# Mutations in a nanobody designed against a DUF4168 protein

The target is a bacterial DUF4168 domain-containing protein.

Target sequence: MKTLLISIFCSVIFISNGFSQAAEEKQRLKYEAEMEQKKKEYINDFVTTLKVDDFQKEIIKQQMESYFEEFKKINMLGLQEFERKTYVQNLDDSHFSDLKAMITEDQMSKIMNALKGKWDPKEEEKKKKRKKKNKS

Starting nanobody, numbered sequentially along the chain: EVQLVESGGGLVQPGGSLTLSCAASGFNLNINVMAWYRQAPGKKRELVAGIIPSGSGFYMDSVKGRFTISRDNAKNSVYLQMNSLRAEDTAVYYCAARRKIENGWTYWGQGTLVTVSS

Modelled complex:
Amino acid sequence: MKTLLISIFCSVIFISNGFSQAAEEKQRLKYEAEMEQKKKEYINDFVTTLKVDDFQKEIIKQQMESYFEEFKKINMLGLQEFERKTYVQNLDDSHFSDLKAMITEDQMSKIMNALKGKWDPKEEEKKKKRKKKNKS
Amino acid sequence: EVQLVESGGGLVQPGGSLTLSCAASGFNLNINVMAWYRQAPGKKRELVAGIIPSGSGFYMDSVKGRFTISRDNAKNSVYLQMNSLRAEDTAVYYCAARRKIENGWTYWGQGTLVTVSS
Repeated sequence: MKTLLISIFCSVIFISNGFSQAAEEKQRLKYEAEMEQKKKEYINDFVTTLKVDDFQKEIIKQQMESYFEEFKKINMLGLQEFERKTYVQNLDDSHFSDLKAMITEDQMSKIMNALKGKWDPKEEEKKKKRKKKNKS
Repeated sequence: EVQLVESGGGLVQPGGSLTLSCAASGFNLNINVMAWYRQAPGKKRELVAGIIPSGSGFYMDSVKGRFTISRDNAKNSVYLQMNSLRAEDTAVYYCAARRKIENGWTYWGQGTLVTVSS
């Protein structure tokens, strides 16, 4: 009986450890997928506030997505803060050179604000409600 | 006068390939953006791929990895290499051109029919 119980206990520990590692990996993958989906939703919601056609809209979405990927790569380099700021500044200066030629400066400024987290869909809805109320 | 002339459409079997060409004339040397759109029967015209003056290509998800857009600035021409064609790629394909700072497409070709059928 003791030998059987020890064997069952070791099997349970072994299974639990392997299950725990697999569960942690599944949870990480789920979290990453949720964050990617939230990023895509944020970008889509923001781009609909711009007066752009379907071609400009698609380029803006792809350029914003690639900016976030490059920003993530920079943050994974383990840089000191002053080095990180330099890499981000270089990204900001160069990433959108093609896009700047296809949109207005005002639109490009709005895109940069959205990339820096300075755009809030809830605040845009409040602004539209105030503008509609004032117009009446 | 600006004119866009598409060519290269035709009948092809699934899994086959076609190359579409769009020759532009009357463009000045200002920066121009060119794209391919398509319209299947009973559907809205949809973007397929575009190319900007730097030579960078942009693709809709439905064609990524299968289609390649390219540009020859000396000939003022755009090409669409279509590989691994599927029945859902059947459409009239239109070439379009625009100035980089304008909203909307200023110039359209007449279209070329691509039919993907067994």

All structures and binding effects described here are computed predictions, not measurements.

## F58L/R98W/E102P

In the starting design, which is the first baseline, CDR2 Phe58 rests on target Ile59. CDR3 Arg98 forms a salt bridge with target Asp53 and lies against Gln56, which binder Glu102 only grazes. Together, the three mutations are predicted to hurt binding severely. The variant cannot be placed reliably on the target, so the loss cannot be traced to any one change. The baseline stands.

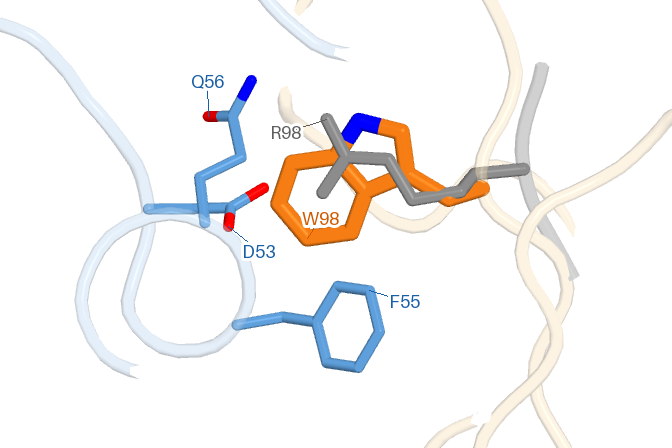
R98W laid onto the starting pose, with the old side chain in gray, the new one in orange and target Asp53, Phe55 and Gln56 in blue. These views use one predicted model apiece and draw its polar contacts as dashes; some don't hold up in repeat predictions, and the text doesn't count them.

## R98T

This mutation changes only binder Arg98, the partner of target Asp53 and Gln56. With threonine here, predicted binding gets far worse. No dependable bound structure emerges. Threonine is short and uncharged, and probably cannot reach the acidic loop residue Asp53 as arginine does.

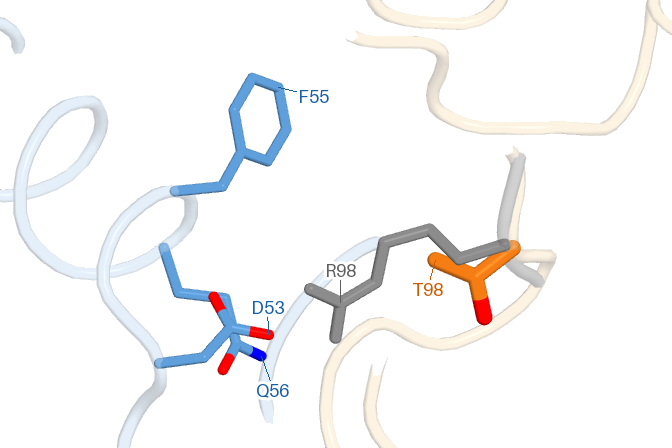
R98T laid onto the starting pose, beside target Asp53, Phe55 and Gln56.

## S56N

Ser56 in CDR2 hydrogen-bonds to target Asp98. S56N leaves computed binding flat against the baseline and is not kept. Asn56 only brushes Asp98, suggesting that the serine's bond is dispensable, perhaps because binder Ser54 also engages that residue.

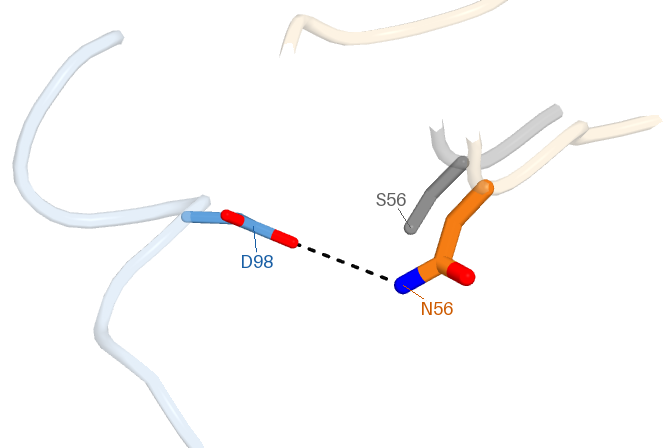
S56N beside target Asp98.

## T106L

Thr106 in CDR3 has no steady contact with the target. The T106L variant is predicted to bind about as well as the baseline and is not adopted. Leu106 likewise finds no regular partner, which may explain the neutral result. Binder Tyr37 stops packing against target Asp54 at no evident cost.

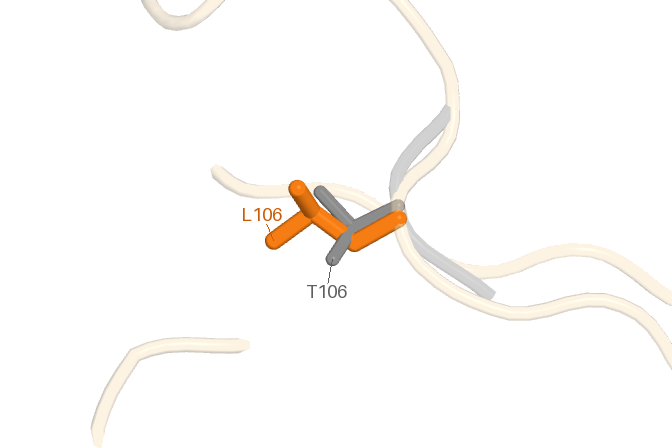
T106L, with no target residue near enough to be drawn.

## G50V

Gly50 in CDR2 makes only glancing contact with target Phe55. In the G50V variant, modelled binding is weaker than in the baseline. Val50 and binder Arg98 now press on Phe55, and binder Phe58 reaches target Gln63. However, binder Val33 loses target Met102, and framework Tyr37 loses its hydrogen bond and packing with target Asp54. The added bulk may shift the binder rather than fill an empty space.

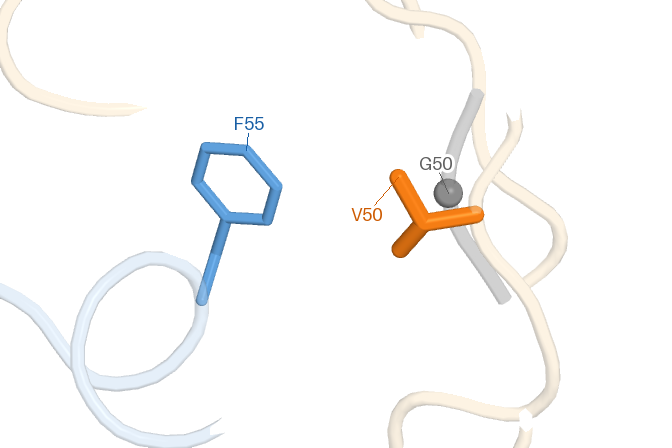
G50V beside target Phe55.

## R98F

An aromatic ring replaces binder Arg98, which pairs with target Asp53 and leans on Gln56. The mutation hurts predicted binding greatly, and no reliable pose is found. Phenylalanine is large but offers Asp53 neither a charge nor a hydrogen bond donor, so size alone appears insufficient here.

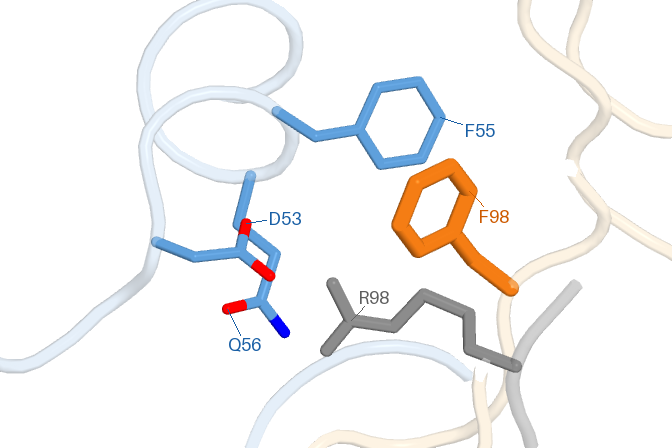
R98F with target Asp53, Phe55 and Gln56.

## F58I/Y59R/W105M

In CDR2, Phe58 contacts target Ile59 and the Tyr59 backbone hydrogen-bonds to target Gln62. CDR3 Trp105 lies against target Phe55. When all three aromatic residues are replaced, predicted binding gets worse.

Ile58 touches target Phe55, Glu58, Ile59 and Gln62, Arg59 keeps the backbone bond, and Met105 stays on Phe55. Elsewhere, binder Ser56 and Lys100 lose target Asp98 and Ala101, respectively. The fit may suffer from the loss of broad ring surfaces, but no mutation can be singled out.

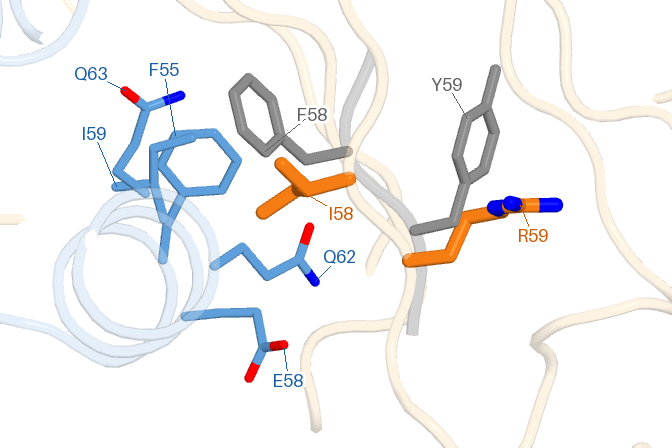
F58I and Y59R with target Phe55, Glu58, Ile59, Gln62 and Gln63.

## I31S/I52F/T106L

CDR2 Ile52 sits against target Asp98 and Met102, whereas CDR1 Ile31 and CDR3 Thr106 have no lasting contacts. These mutations put predicted binding above the baseline, and the variant becomes the new baseline.

Phe52 retains Asp98 and Met102 and extends to target Ile59, while Ser31 and Leu106 remain unengaged. Binder Phe58 and Arg98 gain target Phe55, Arg98 also gains Met102, and binder Tyr37 releases target Asp54. A larger ring spanning the helical surface is a plausible cause, particularly as T106L alone is neutral, but I52F is not tested separately.

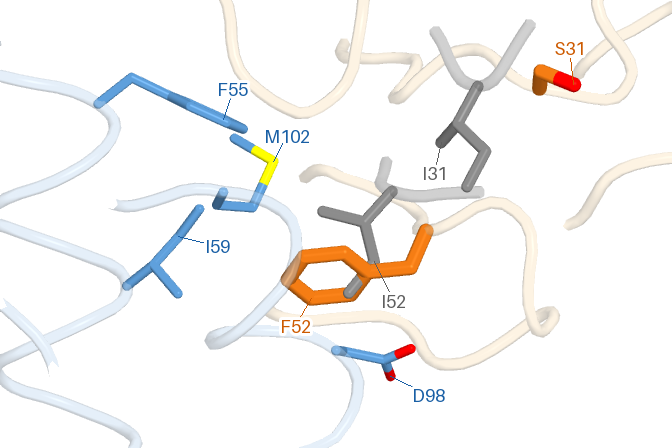
I52F and I31S with target Phe55, Ile59, Asp98 and Met102.

## V33A/F58L/R98Y/K100G

CDR1 Val33 and CDR3 Arg98 both contact target Phe55 and Met102, and Arg98 keeps its salt bridge to Asp53. Binder Phe58 covers target Phe55, Ile59 and Gln62, and binder Lys100 rests on target Ala101. The variant is predicted to bind far worse than the baseline.

Ala33 keeps the same partners, and Tyr98 hydrogen-bonds to Asp53 while lying against target Phe55, Gln56 and Met102. Leu58 trades Phe55 for target Glu58, Gly100 scarcely reaches Ala101, and binder Ser56 loses target Asp98. Shrinking several side chains may loosen the interface, although the contacts do not explain so large a loss.

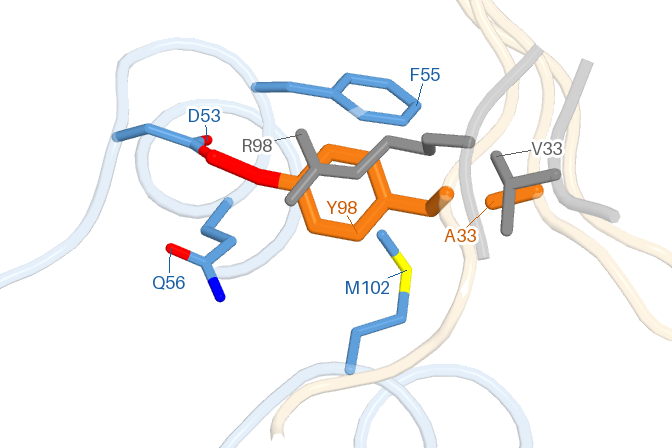
R98Y and V33A with target Asp53, Phe55, Gln56 and Met102.

## V33G

This mutation removes the side chain of binder Val33, which touches target Phe55 and Met102. In the variant, computed binding is about as strong as in the baseline, which is retained. Gly33 only skims Met102, but binder Ala35 now meets Phe55 and may compensate.

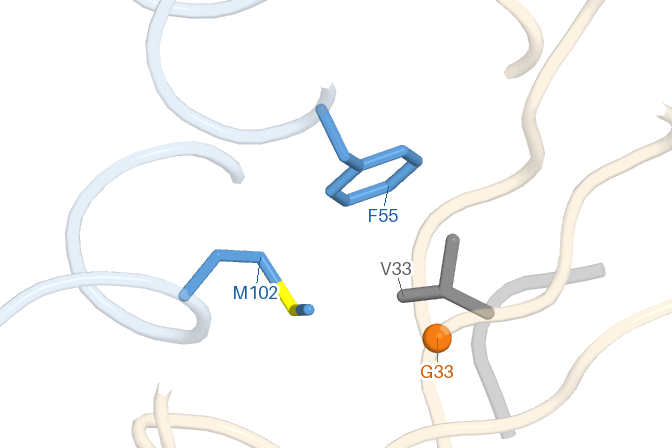
V33G with target Phe55 and Met102.

## A35L/Y59H/R98S

In the baseline, CDR1 Ala35 grazes target Phe55, and the backbone of binder Tyr59 bonds to target Gln62. Binder Arg98 engages target Asp53, Phe55 and Met102. Evaluated together, the mutations hurt predicted binding.

Leu35 and Ser98 both contact Phe55, but Ser98 gives up Asp53 and Met102, and His59 has no steady partner. Binder Val33 and Leu47 leave Phe55, and Ser56 loses target Asp98. Binder Phe52 gains target Gln63, while framework Asp61 pairs with target Lys40 but approaches the like-charged Glu65. The lost link to Asp53 probably contributes, in line with R98T, though the effects are not separated.

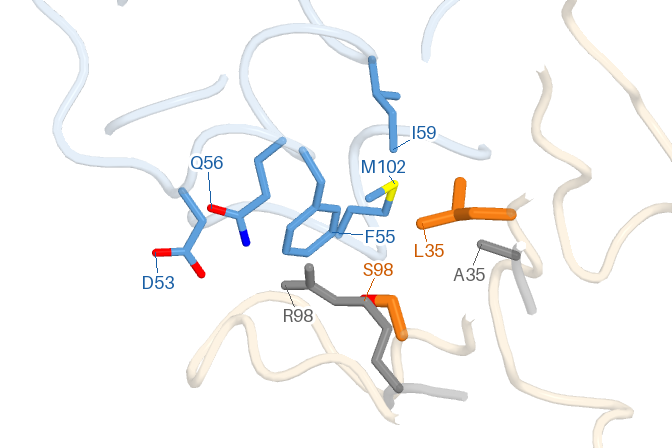
R98S and A35L with target Asp53, Phe55, Gln56, Ile59 and Met102.

## F52Y/S54I/G104R/W105Y

In CDR2, Phe52 spans target Ile59, Asp98 and Met102, and Ser54 hydrogen-bonds to Asp98. In CDR3, the Gly104 backbone bonds to target Asp53, and Trp105 contacts target Phe55. With all four changed, predicted binding gets much worse. There is no trustworthy pose from which to read new contacts. Removing the serine hydroxyl or constraining the backbone at Gly104 could be responsible, as could either ring substitution.

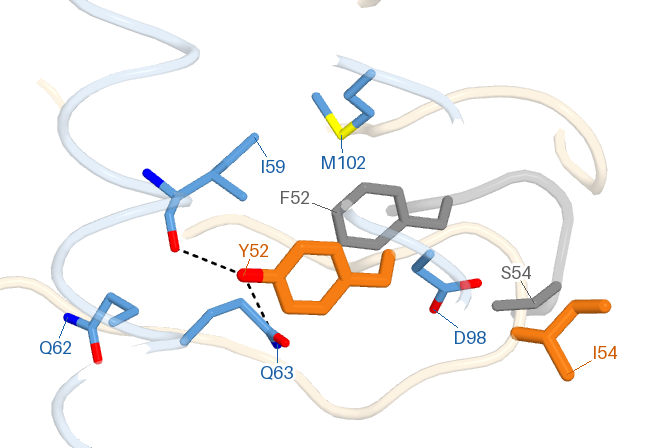
F52Y and S54I with target Ile59, Gln62, Gln63, Asp98 and Met102.

## K100R

Lys100 in CDR3 lies against target Ala101. K100R leaves predicted binding level with the baseline and is not carried forward. Arg100 makes the same contact. Neither residue forms a salt bridge, so one long basic side chain apparently serves as well as the other.

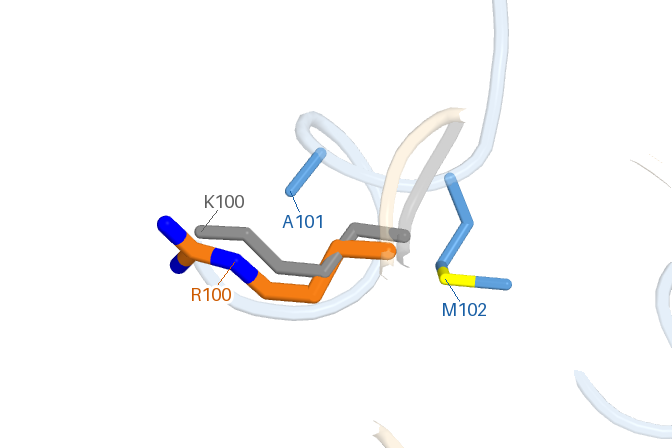
K100R with target Ala101 and Met102.

## R98W

Binder Arg98 pairs with target Asp53 and lies across Phe55 and Met102. The R98W variant is predicted to bind better and becomes the baseline.

Trp98 hydrogen-bonds to Asp53 and covers target Phe55, Gln56 and Met102. Binder Ala35 and Tyr37 gain contact with Phe55 as Leu47 and Phe58 lose it. Binder Phe52 reaches target Gln63, and framework Met60 leaves target Glu58.

The indole probably suits this site because it combines a broad nonpolar face with a donor for Asp53, which phenylalanine lacks. Context appears to matter, since both tryptophan and tyrosine at this position fare badly in earlier variants that also carry F58L and other mutations.

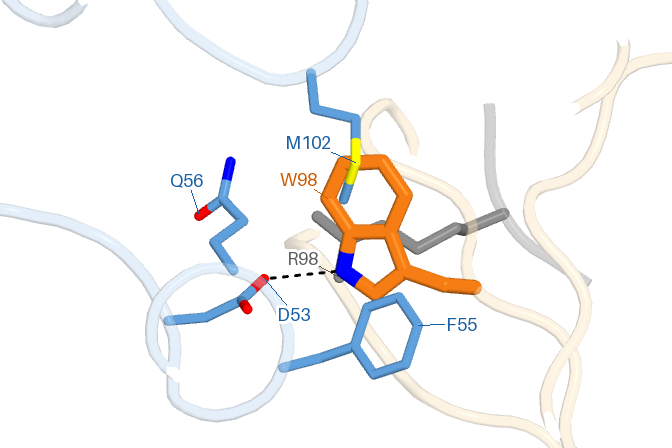
R98W with target Asp53, Phe55, Gln56 and Met102.

## S56N/K100S/E102P

In this baseline, binder Ser56 bonds to target Asp98, binder Lys100 rests on target Met102, and CDR3 Glu102 has no regular partner. In the variant, modelled binding is about as strong as before, and the baseline is unchanged. Asn56 preserves the hydrogen bond, while Ser100 and Pro102 make no steady contact. The packing of Lys100 therefore seems to contribute little.

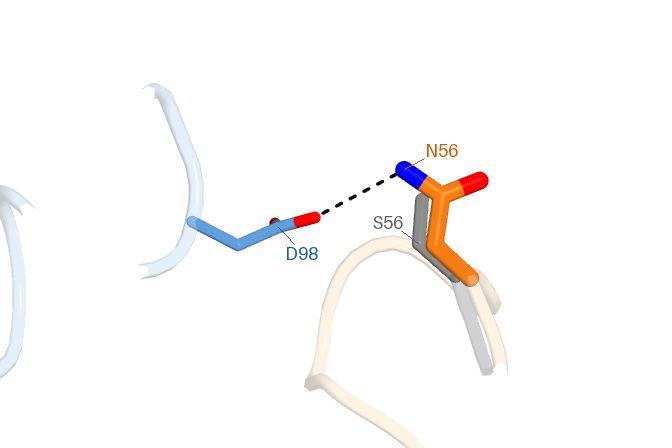
S56N next to target Asp98.

## S56R/K100N/I101R/E102P

Binder Ser56 and Lys100 again start against target Asp98 and Met102, respectively, while CDR3 Ile101 and Glu102 are unengaged. The four mutations help predicted binding and are carried forward.

Arg56 forms a salt bridge with Asp98 and hydrogen-bonds to target Gln63 and the backbone of target His95. Asn100 bonds to the backbone of target Ala101, whereas Arg101 and Pro102 have no lasting contacts. The reach and positive charge of Arg56 offer a likely explanation, but its share cannot be separated from that of the other mutations.

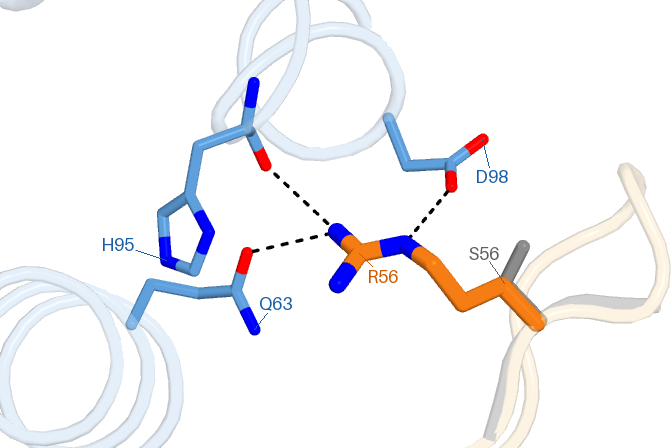
S56R with target Gln63, His95 and Asp98.

## Combined mutations: I31S/I52F/S56R/R98W/K100N/I101R/E102P/T106L

This last baseline is the best design overall. It is predicted to bind far better than the starting nanobody, and its interface is modelled with confidence.

Final sequence: EVQLVESGGGLVQPGGSLTLSCAASGFNLNSNVMAWYRQAPGKKRELVAGIFPSGRGFYMDSVKGRFTISRDNAKNSVYLQMNSLRAEDTAVYYCAAWRNRPNGWLYWGQGTLVTVSS

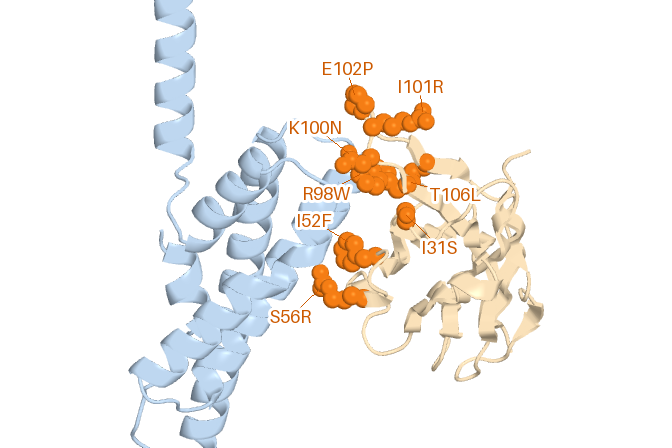
The final complex, with the target in pale blue, the binder in pale orange and the side chains that differ from the start as orange spheres.

## What the predictions favor

The predictions favor a binder that covers the nonpolar helical residues Phe55, Ile59 and Met102 of the target and supplies polar partners to its Asp53 and Asp98. Binder position 98 is especially sensitive and appears to need a large side chain that can also donate a hydrogen bond. Arginine serves, and tryptophan does better in a design with phenylalanine at both 52 and 58. Those two rings cover target Ile59, while binder Val33, Ala35, Tyr37 and Leu106 join Trp98 around target Phe55.

Near target Asp98, the favored design has serine at binder position 54 and a long, basic arginine at 56. Binder Asn100 bonds to the target backbone, although that position tolerates other polar residues. In the framework, Met60 contacts target Gln62, and Asp61 pairs with target Lys40 despite lying close to Glu65. The evidence for binder Phe52, Arg56 and Asn100 comes only from combined mutations.

The predictions argue against threonine or phenylalanine at binder position 98 and against valine in place of Gly50. Every variant that replaces binder Phe58, Tyr59 or Trp105 also fares worse, though always with other changes present, so these aromatic residues are safer left in place.